Engineering an antibody Fv against a Francisellaceae FeS cluster biogenesis protein

The chemical problem at this site was how to grip a surface that is already well served by water. The target, an FeS cluster biogenesis domain-containing protein from Francisellaceae, presented a lysine-rich helix, polar loops and only a little hydrophobic surface. Burying polar groups costs energy unless the binder replaces their water with well-placed hydrogen bonds. All structures and effects described here came from computation, and none was measured in the laboratory.

Target sequence: MVEVFDPNNSILEVTVAAAKHFEKHLAKDSNNIGIYVGTKLMGCSGLAYDIDFVTQQPADTTVVDQQGLRFFVSNKSMNFLNGLRIDYVKHDFGLYKLEYTNPNESARCGCGESFTV

Starting Fv: VH: EVQLLESGGGLVQPGGSLRLSCAASGFSISTANMSWVRQAPGKGLEWVSSIYGLTLITYYADSVKGRFTISRDNSKNTLYLQMNSLRAEDTAVYYCARRGLYERDAINAFDVWGQGTTVTVSS VL: QAVLTQPASLSASPGASASLTCTLRSGLSAGDYFFYWYQQKPGSPPQYLLRYKSESEKQQGSGVPSRFSGSKDASANAGILLISGLQSEDEADYYCMINLGNGRVFGGGTKLTVL

Structure prediction before any mutation:
Amino acid sequence: MVEVFDPNNSILEVTVAAAKHFEKHLAKDSNNIGIYVGTKLMGCSGLAYDIDFVTQQPADTTVVDQQGLRFFVSNKSMNFLNGLRIDYVKHDFGLYKLEYTNPNESARCGCGESFTV
Amino acid sequence: EVQLLESGGGLVQPGGSLRLSCAASGFSISTANMSWVRQAPGKGLEWVSSIYGLTLITYYADSVKGRFTISRDNSKNTLYLQMNSLRAEDTAVYYCARRGLYERDAINAFDVWGQGTTVTVSS
Amino acid sequence: QAVLTQPASLSASPGASASLTCTLRSGLSAGDYFFYWYQQKPGSPPQYLLRYKSESEKQQGSGVPSRFSGSKDASANAGILLISGLQSEDEADYYCMINLGNGRVFGGGTKLTVL
Repeated sequence: MVEVFDPNNSILEVTVAAAKHFEKHLAKDSNNIGIYVGTKLMGCSGLAYDIDFVTQQPADTTVVDQQGLRFFVSNKSMNFLNGLRIDYVKHDFGLYKLEYTNPNESARCGCGESFTV
Repeated sequence: EVQLLESGGGLVQPGGSLRLSCAASGFSISTANMSWVRQAPGKGLEWVSSIYGLTLITYYADSVKGRFTISRDNSKNTLYLQMNSLRAEDTAVYYCARRGLYERDAINAFDVWGQGTTVTVSS
Repeated sequence: QAVLTQPASLSASPGASASLTCTLRSGLSAGDYFFYWYQQKPGSPPQYLLRYKSESEKQQGSGVPSRFSGSKDASANAGILLISGLQSEDEADYYCMINLGNGRVFGGGTKLTVL
């Protein structure tokens, strides 16, 4: 058996639970090829994760293959994103949410939606 | 080497059933998006069904909905197509195919095809 | 109405160019879709050649010669497979495909004869 080798897999770790969540969204349109992972500015703490489902490789991204899915990680945000772990976990009241674990974060705002470096 | 090998084709009467198999080697089917594509004698290609690797979400062409079921067995690295209530119009060579992800130049194309297995529905 | 229509046959001389059309039915715009192209020789499964949506959104299959390329004819609502410098080995059936909704649709195929 030939395993798929991806030298970039240390950039991003995705759990099976998160991958299933992403694949469910990818499957809504057969033109989708992968998931964009970046950051965007937000008011209270500066940055938030930016996730999008894409039909082509976005400009200025690095390809990371995880769980049989293709992720396009923003090169502009790479210094912050390197080492990111994405999970999909049950929270209070039974709601499932994406959970981001990133060693490069310094703090998060009270809402949990943004962070500082 | 990445390969797909179909089997289970044959001659069957209208209304009958048949199960096709597609043995995969050189990659794990458990994370792959797999499809069946058929080709009637002297005709073009027709997509039949797909299954997504992680969620096992399935889709079918309208011509086969309710009659065909796509599935897989990860322990055998094998894709299946259960065909019920067969009709003369189902006569074709059936190919299994993988949706490209692992070859960057074949993303979202059918990048690996088997040799096909022939199904003939005839009284 | 077929979603994708291809001419049944096309002939061209060795060394010439062939332009294989794949017309999308009215109500859909060719500009919105990647057109995927496959080559099939007798007794063999199809092989992926390339995909094309625009000059900035295209991709050549691994090992596919550069004489194969994609384009579009907006006035005809069609994807185009261009084959330049035709060789005898290019004699084959050619299929276009699009991803539509959660499925796939193939054209009827064009038999290219090189003579």

HC and LC denote the binder's heavy and light chains, and numbering is sequential along each chain rather than by an antibody scheme. In the starting model, CDR-H2 lay against the target helix from Ala19 to Ala27, and CDR-L3 met the following loop at Ser30 and Asn31. CDR-H3 reached target Ser30, Ile33, Gly68 and Arg70, while CDR-L2 touched target Gln56.

The first step, HC p.Phe27Tyr/HC p.Ile107Phe/LC p.Gly101Tyr, gave a large predicted loss against the starting design. HC Ile107 had rested on target Ile33 and Arg70, and the LC Gly101 backbone had hydrogen bonded to target Ser30, while HC Phe27 had no lasting contact. The variant could not be placed reliably. Aromatic rings may have crowded either contact site, but the substitutions were not tested separately.

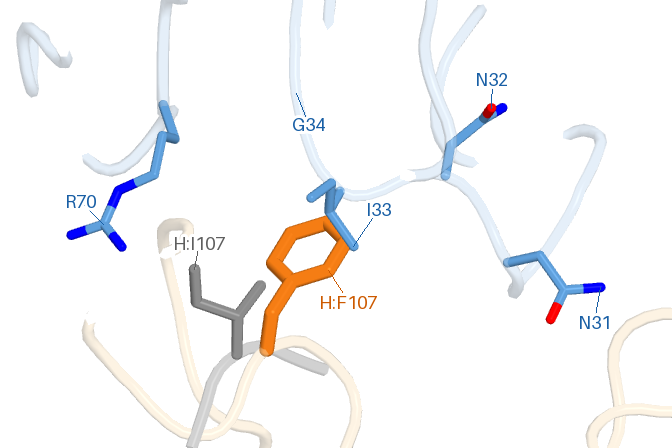
HC p.Ile107Phe beside target Ile33 and Arg70, with the old side chain gray, the new one orange and target residues blue. Only one of the repeated predictions is pictured each time, with dashes for its possible hydrogen bonds; the text counts only contacts that most of the models share.

HC p.Ser28Arg/LC p.Asn99Asp was expected to be a much weaker binder. HC Ser28 had no stable contact with the target, whereas LC Asn99 in CDR-L3 had lain against target Ser30 and Asn31. No dependable complex emerged. Aspartate is nearly the same shape as asparagine, so the cost of burying a charge against this loop was a plausible cause.

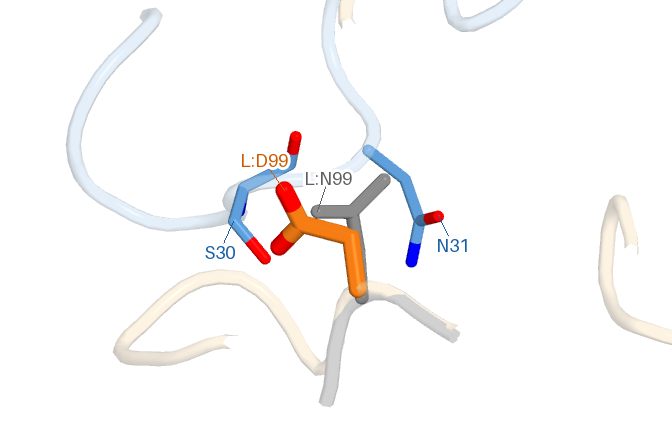
LC p.Asn99Asp with target Ser30 and Asn31.

Next came HC p.Tyr52Phe/HC p.Tyr102Pro, a large predicted loss. HC Tyr52 had covered target Glu23 and Ala27 on the helix, and HC Tyr102 had only grazed target Gly68 and Arg70. The new contacts could not be established. Proline removes a backbone NH and may have distorted CDR-H3, although the hydroxyl lost from HC position 52 could also have mattered.

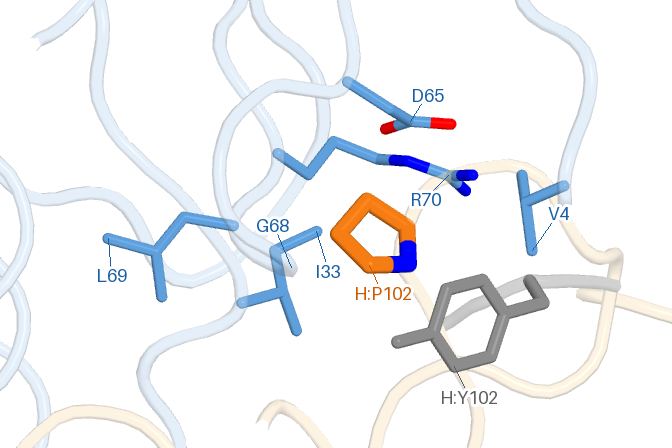
HC p.Tyr102Pro near target Gly68, Leu69 and Arg70.

LC p.Asn99Lys, made alone, produced a large predicted loss. A compact neutral amide against target Ser30 and Asn31 became a long cationic side chain, and the model no longer settled on a binding mode. Together with the aspartate variant, this suggested a position with little tolerance for charge or extra length.

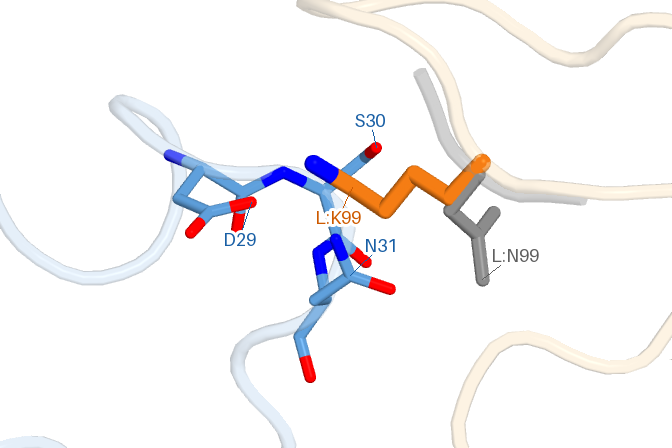
LC p.Asn99Lys beside target Asp29, Ser30 and Asn31.

With HC p.Leu54Asp/HC p.Arg99His/LC p.Phe34His, the Fv was expected to be a far weaker binder. HC Leu54 had nestled against target Ala19, Lys20 and Glu23, while HC Arg99 and LC Phe34 had brushed target Ser30 and Thr55, respectively. The variant's placement was uncertain. Leucine suits the aliphatic parts of these helix residues, whereas aspartate would give up that packing and might repel target Glu23.

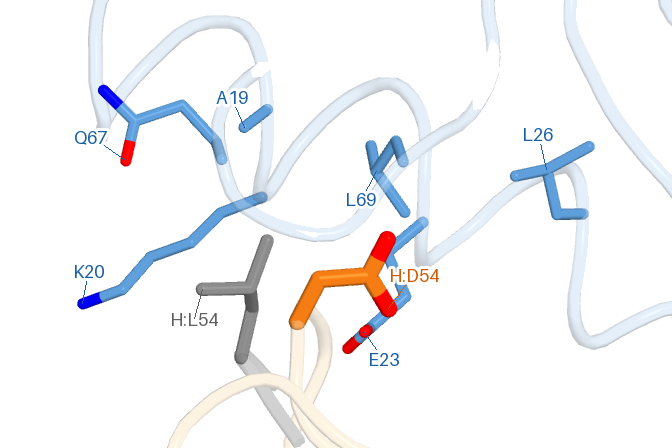
HC p.Leu54Asp against target Ala19, Lys20 and Glu23.

The combination HC p.Phe27Asp/HC p.Leu101Phe/LC p.Gly101Ala brought a large predicted loss, with no trustworthy geometry for the complex. HC Leu101 had sat on target Gly68, where a ring might not fit, and even a methyl group at LC Gly101 might have disturbed its backbone bonding to target Ser30. HC Phe27 lay outside the interface, but an aromatic residue there commonly supports the CDR-H1 fold, so any of these substitutions could have contributed.

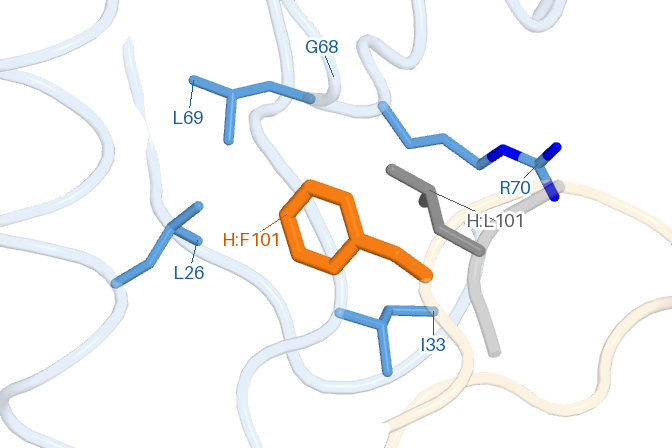
HC p.Leu101Phe among target Leu26, Ile33, Gly68 and Leu69.

HC p.Leu101Ile/LC p.Glu57Asp/LC p.Gly103Leu was expected to be a weaker binder than the start, which remained the best design so far. HC Ile101 hardly reached target Gly68, while LC Asp57 kept the packing on target Gln56. LC Leu103 lost the backbone hydrogen bond that glycine had made to target Ser30. LC Asn99 gained a bond to that serine's backbone, apparently too little to compensate.

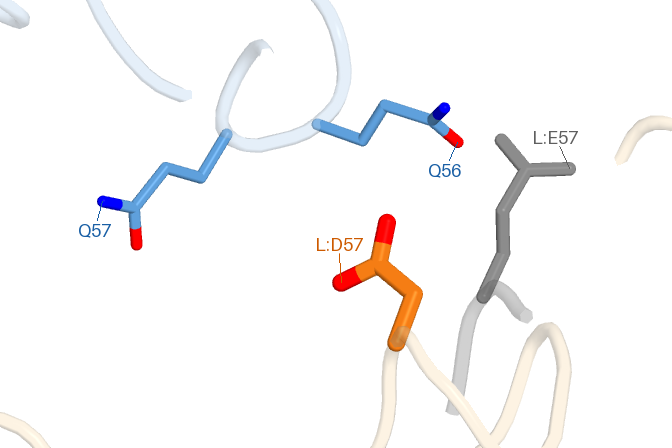
LC p.Glu57Asp next to target Gln56 and Gln57.

The single substitution LC p.Glu57Asn gave a predicted gain and was carried forward. Glutamate at this CDR-L2 position had simply leaned on target Gln56. Asparagine also reached target Gln57 and hydrogen bonded to its backbone, perhaps helped by an amide's ability to donate as well as accept. In CDR-L1, the LC Asp32 backbone now bonded to target Asn31, and LC Phe34 settled on target Ile33 and Gln56, so the benefit seemed to extend beyond the substituted residue.

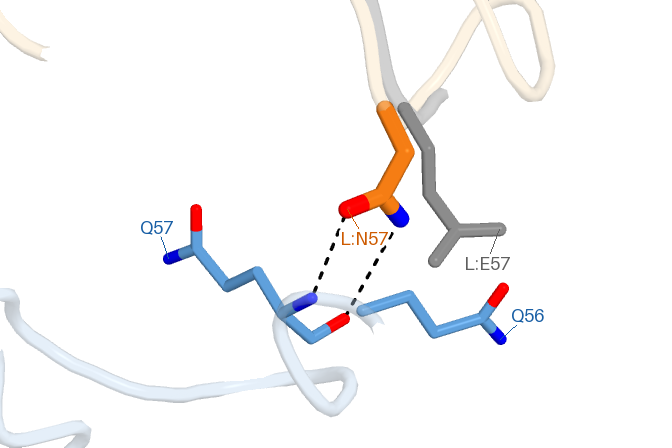
LC p.Glu57Asn next to target Gln56 and Gln57.

On that new background, HC p.Arg104Asp/HC p.Asn108Tyr/LC p.Asn57Asp led to a large predicted loss. HC Asn108 had bonded to the backbone of target Ser30 and Asn32, a job for which tyrosine was probably too large. LC Asp57 lacked the newly acquired amide, and HC Arg104 had only skimmed target Phe5. Without a credible model of the variant complex, their shares remained unknown.

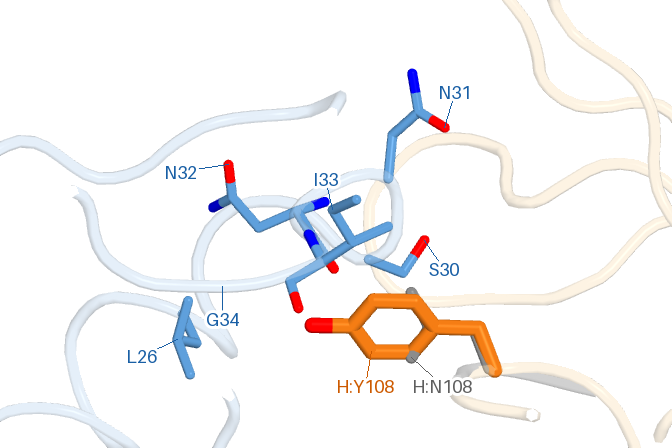
HC p.Asn108Tyr by target Ser30, Asn31, Asn32 and Ile33.

For HC p.Tyr52Val/LC p.Asn57Gly/LC p.Asn99His, the prediction was a much weaker binder with no well-defined orientation. Valine probably could not span target Glu23 and Ala27 as the tyrosine ring had, and glycine had no side chain to bond with target Gln57. Histidine also added bulk beside target Ser30, at the position where lysine alone had been poorly tolerated.

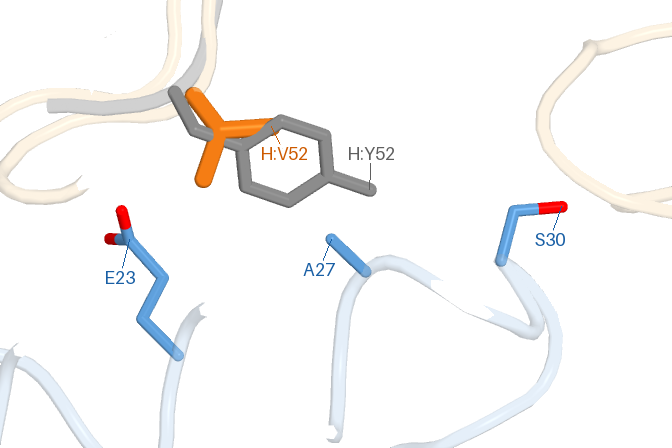
HC p.Tyr52Val with target Glu23, Ala27 and Ser30.

HC p.Tyr102Arg/LC p.Gly103Leu resulted in a large predicted loss. HC Tyr102 had no persistent contact in the best design so far, but the LC Gly103 backbone had bonded to target Ser30. The variant's contacts were unresolved. Leucine at LC position 103 had now appeared in two losses, which suggested a need for glycine there, although the added arginine might also have been unwelcome near target Arg70.

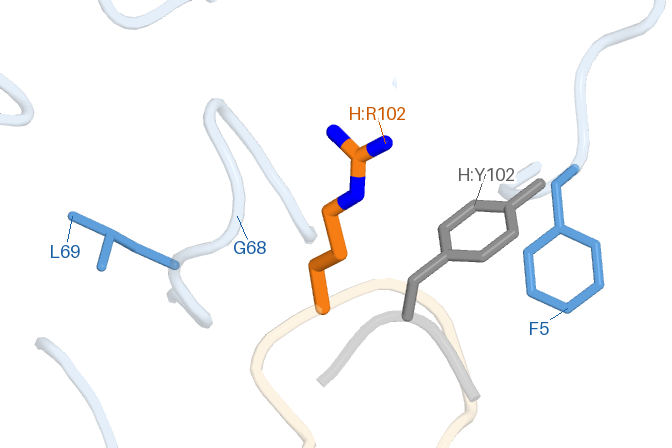
HC p.Tyr102Arg near target Phe5, Gly68 and Leu69.

LC p.Tyr33Gln on its own was a predicted loss. The tyrosine had lain against target Asn31, which glutamine scarcely touched. Its neighbours also let go: LC Asp32 lost its bond to target Asn31, and LC Phe34 left target Ile33 and Gln56. HC Tyr102 picked up contacts with target Leu69 and Arg70 without making up the difference. The ring therefore seemed to help seat this stretch of CDR-L1.

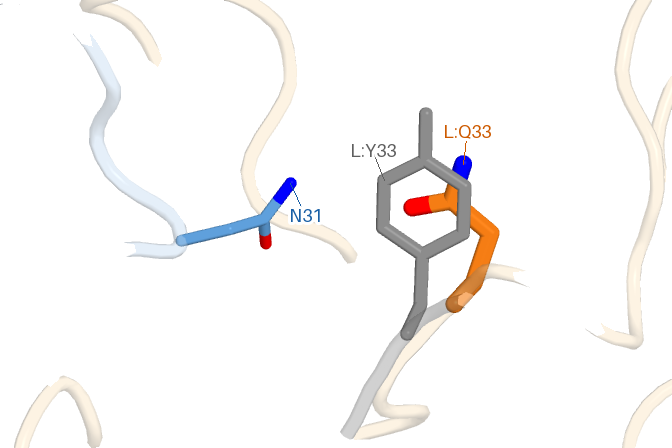
LC p.Tyr33Gln beside target Asn31.

The pair LC p.Phe34Tyr/LC p.Arg104Gln was expected to be a stronger binder and became the best design so far. LC Tyr34 kept the ring on target Ile33, packed against target Thr55 instead of Gln56, and hydrogen bonded to that threonine's backbone. LC position 104 stayed at the fringe of target Ser30. Elsewhere, HC Arg99 gained a bond to the backbone of target Ser30, and the HC Tyr102 backbone gained one to target Arg70, while LC Tyr33 lost its packing on target Asn31 and LC Lys53 lost contacts with target Thr55 and Gln56. The added hydroxyl was the most direct explanation, though removing the arginine's charge may also have helped.

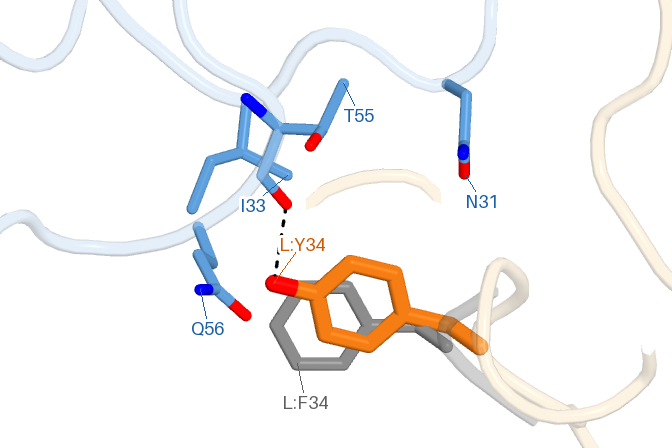
LC p.Phe34Tyr with target Asn31, Ile33, Thr55 and Gln56.

HC p.Tyr102Leu/LC p.Gly31Ala/LC p.Asn102Thr yielded a predicted gain, and all three substitutions were kept. HC Leu102 retained the tyrosine's packing on target Asp65 and Gly68 and its backbone bond to target Arg70, and added packing against target Leu69 and Arg70. LC position 31 still made no lasting contact, and LC Thr102, like the asparagine, only brushed target Ala27, Lys28 and Ser30. LC Tyr33 returned to target Asn31, while LC Tyr34 lost its packing on target Thr55 but kept the hydrogen bond. A branched aliphatic side chain plausibly fitted this patch better than a flat ring, but the leucine was never tested alone.

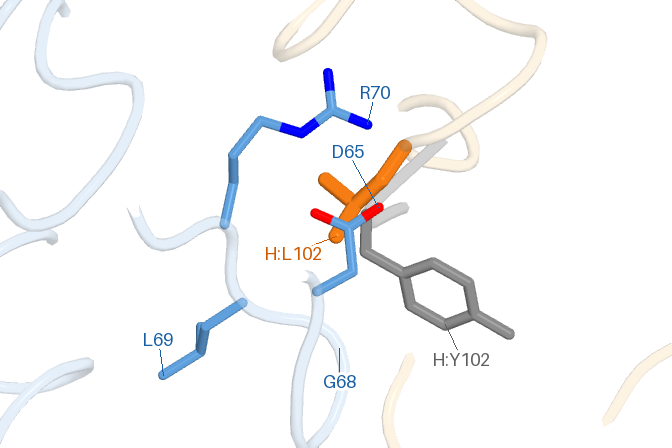
HC p.Tyr102Leu against target Asp65, Gly68, Leu69 and Arg70.

From there, HC p.Leu54His/HC p.Tyr59Asp/HC p.Arg99Ala caused a large predicted loss. HC Leu54 had contacted target Ala19, Glu23 and Leu69, HC Tyr59 had both covered target Ala27 and bonded to its backbone, and HC Arg99 had bonded to the backbone of target Ser30. No convincing complex was found. Aspartate and alanine probably could not replace those long-reaching donors, and histidine put a polar ring at a partly hydrophobic contact.

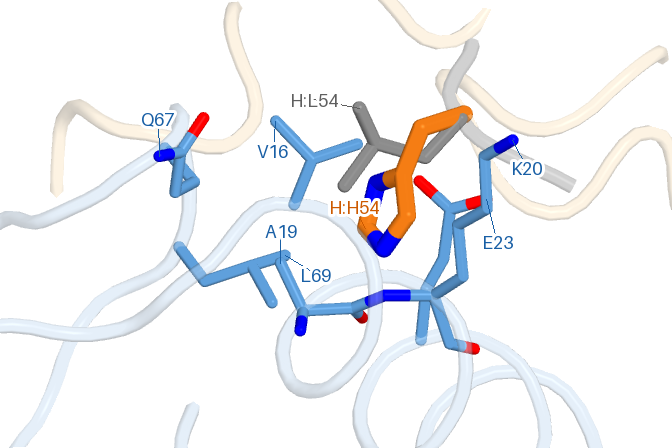
HC p.Leu54His among target Ala19, Lys20, Glu23 and Leu69.

An Fv carrying HC p.Tyr52Lys/HC p.Tyr59Trp/LC p.Tyr34Thr was expected to be a far weaker binder, and its position on the target was unclear. Lysine removed the flat surface over target Glu23 and Ala27, and any attraction to the glutamate evidently did not rescue the combination. Tryptophan lacked the hydroxyl that had reached the backbone of target Ala27, while threonine was probably too short to bridge target Ile33 and Thr55.

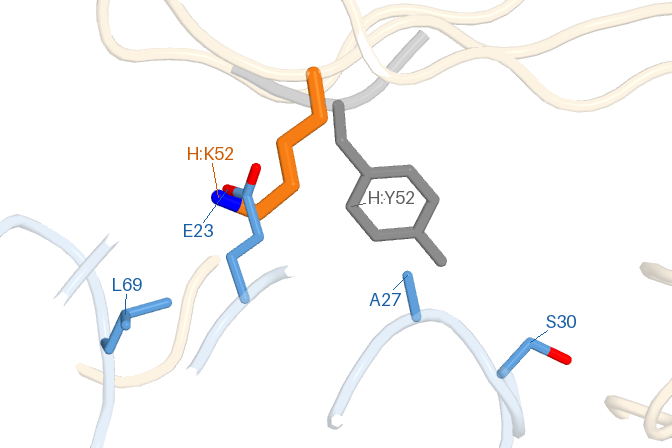
HC p.Tyr52Lys near target Glu23 and Ala27.

HC p.Asn108His/LC p.Asn99Gln came out as a large predicted loss. HC Asn108 had bonded to the backbone of target Ser30 and Asn32, and LC Asn99 had pressed against target Ser30 and Asn31. Neither replacement held a stable contact. The Fv shifted on the target, and CDR-L1 lost its hold on target Asn31 and Ile33. Both new residues were polar but larger, suggesting that this loop demanded precise reach as well as hydrogen bonding ability.

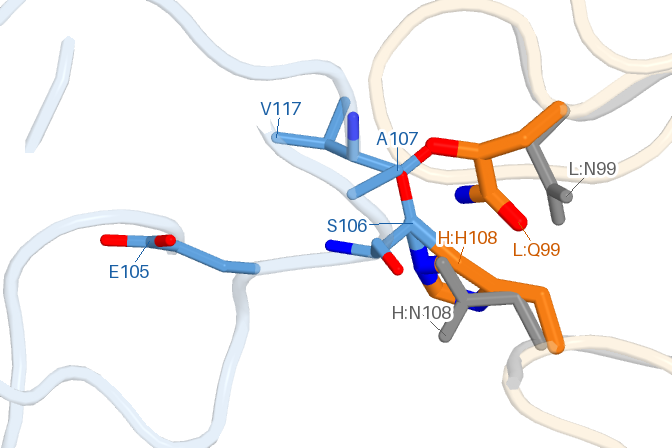
HC p.Asn108His/LC p.Asn99Gln, shown with target Glu105, Ser106, Ala107 and Val117.

The best design overall carried HC p.Tyr102Leu/LC p.Gly31Ala/LC p.Phe34Tyr/LC p.Glu57Asn/LC p.Asn102Thr/LC p.Arg104Gln. It was expected to be a much stronger binder than the start, and its interface was modelled with confidence.

Final Fv: VH: EVQLLESGGGLVQPGGSLRLSCAASGFSISTANMSWVRQAPGKGLEWVSSIYGLTLITYYADSVKGRFTISRDNSKNTLYLQMNSLRAEDTAVYYCARRGLLERDAINAFDVWGQGTTVTVSS VL: QAVLTQPASLSASPGASASLTCTLRSGLSAADYYFYWYQQKPGSPPQYLLRYKSESNKQQGSGVPSRFSGSKDASANAGILLISGLQSEDEADYYCMINLGTGQVFGGGTKLTVL

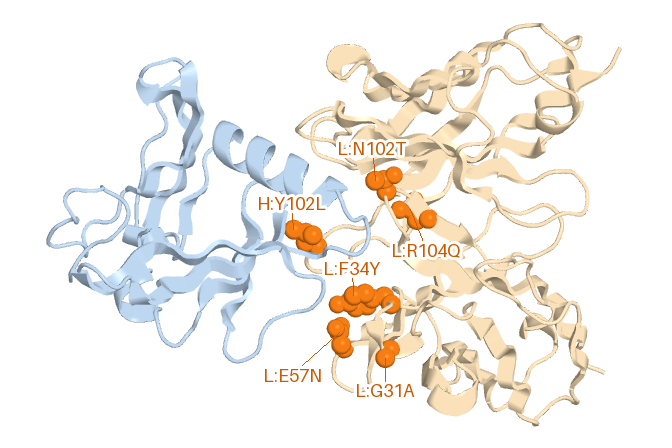
The whole final complex, with the target pale blue, the binder pale orange and side chains that differ from the start as orange spheres.

Taken together, the predictions favored a close polar fit around the target loop from Ser30 to Asn32. That meant short neutral amides at HC Asn108 and LC Asn99, a long donor at HC Arg99, and glycines at LC positions 101 and 103, whose backbones bonded to target Ser30. On the target helix, they favored keeping the rings of HC Tyr52 and Tyr59 and the aliphatic HC Leu54. HC Thr55 and Ile57 also held the helix but were never varied.

Around that core, the predicted gains came with leucine at HC position 102, against target Leu69 and Arg70, and tyrosine at LC position 34, covering target Ile33 while bonding to the backbone of target Thr55. LC position 33 did better with tyrosine than glutamine. LC position 57 did better with asparagine than glutamate, although its direct contacts did not persist in the final model.

The predictions argued against charge or extra bulk at the core asparagines, side chains on the contacting CDR-L3 glycines, and polar or shortened replacements for the residues on the helix. Most of those warnings came from combined substitutions, with only lysine at LC position 99 tested alone. The favored binder kept its core intact and added packing and hydrogen bonds to the target's backbone around the edges.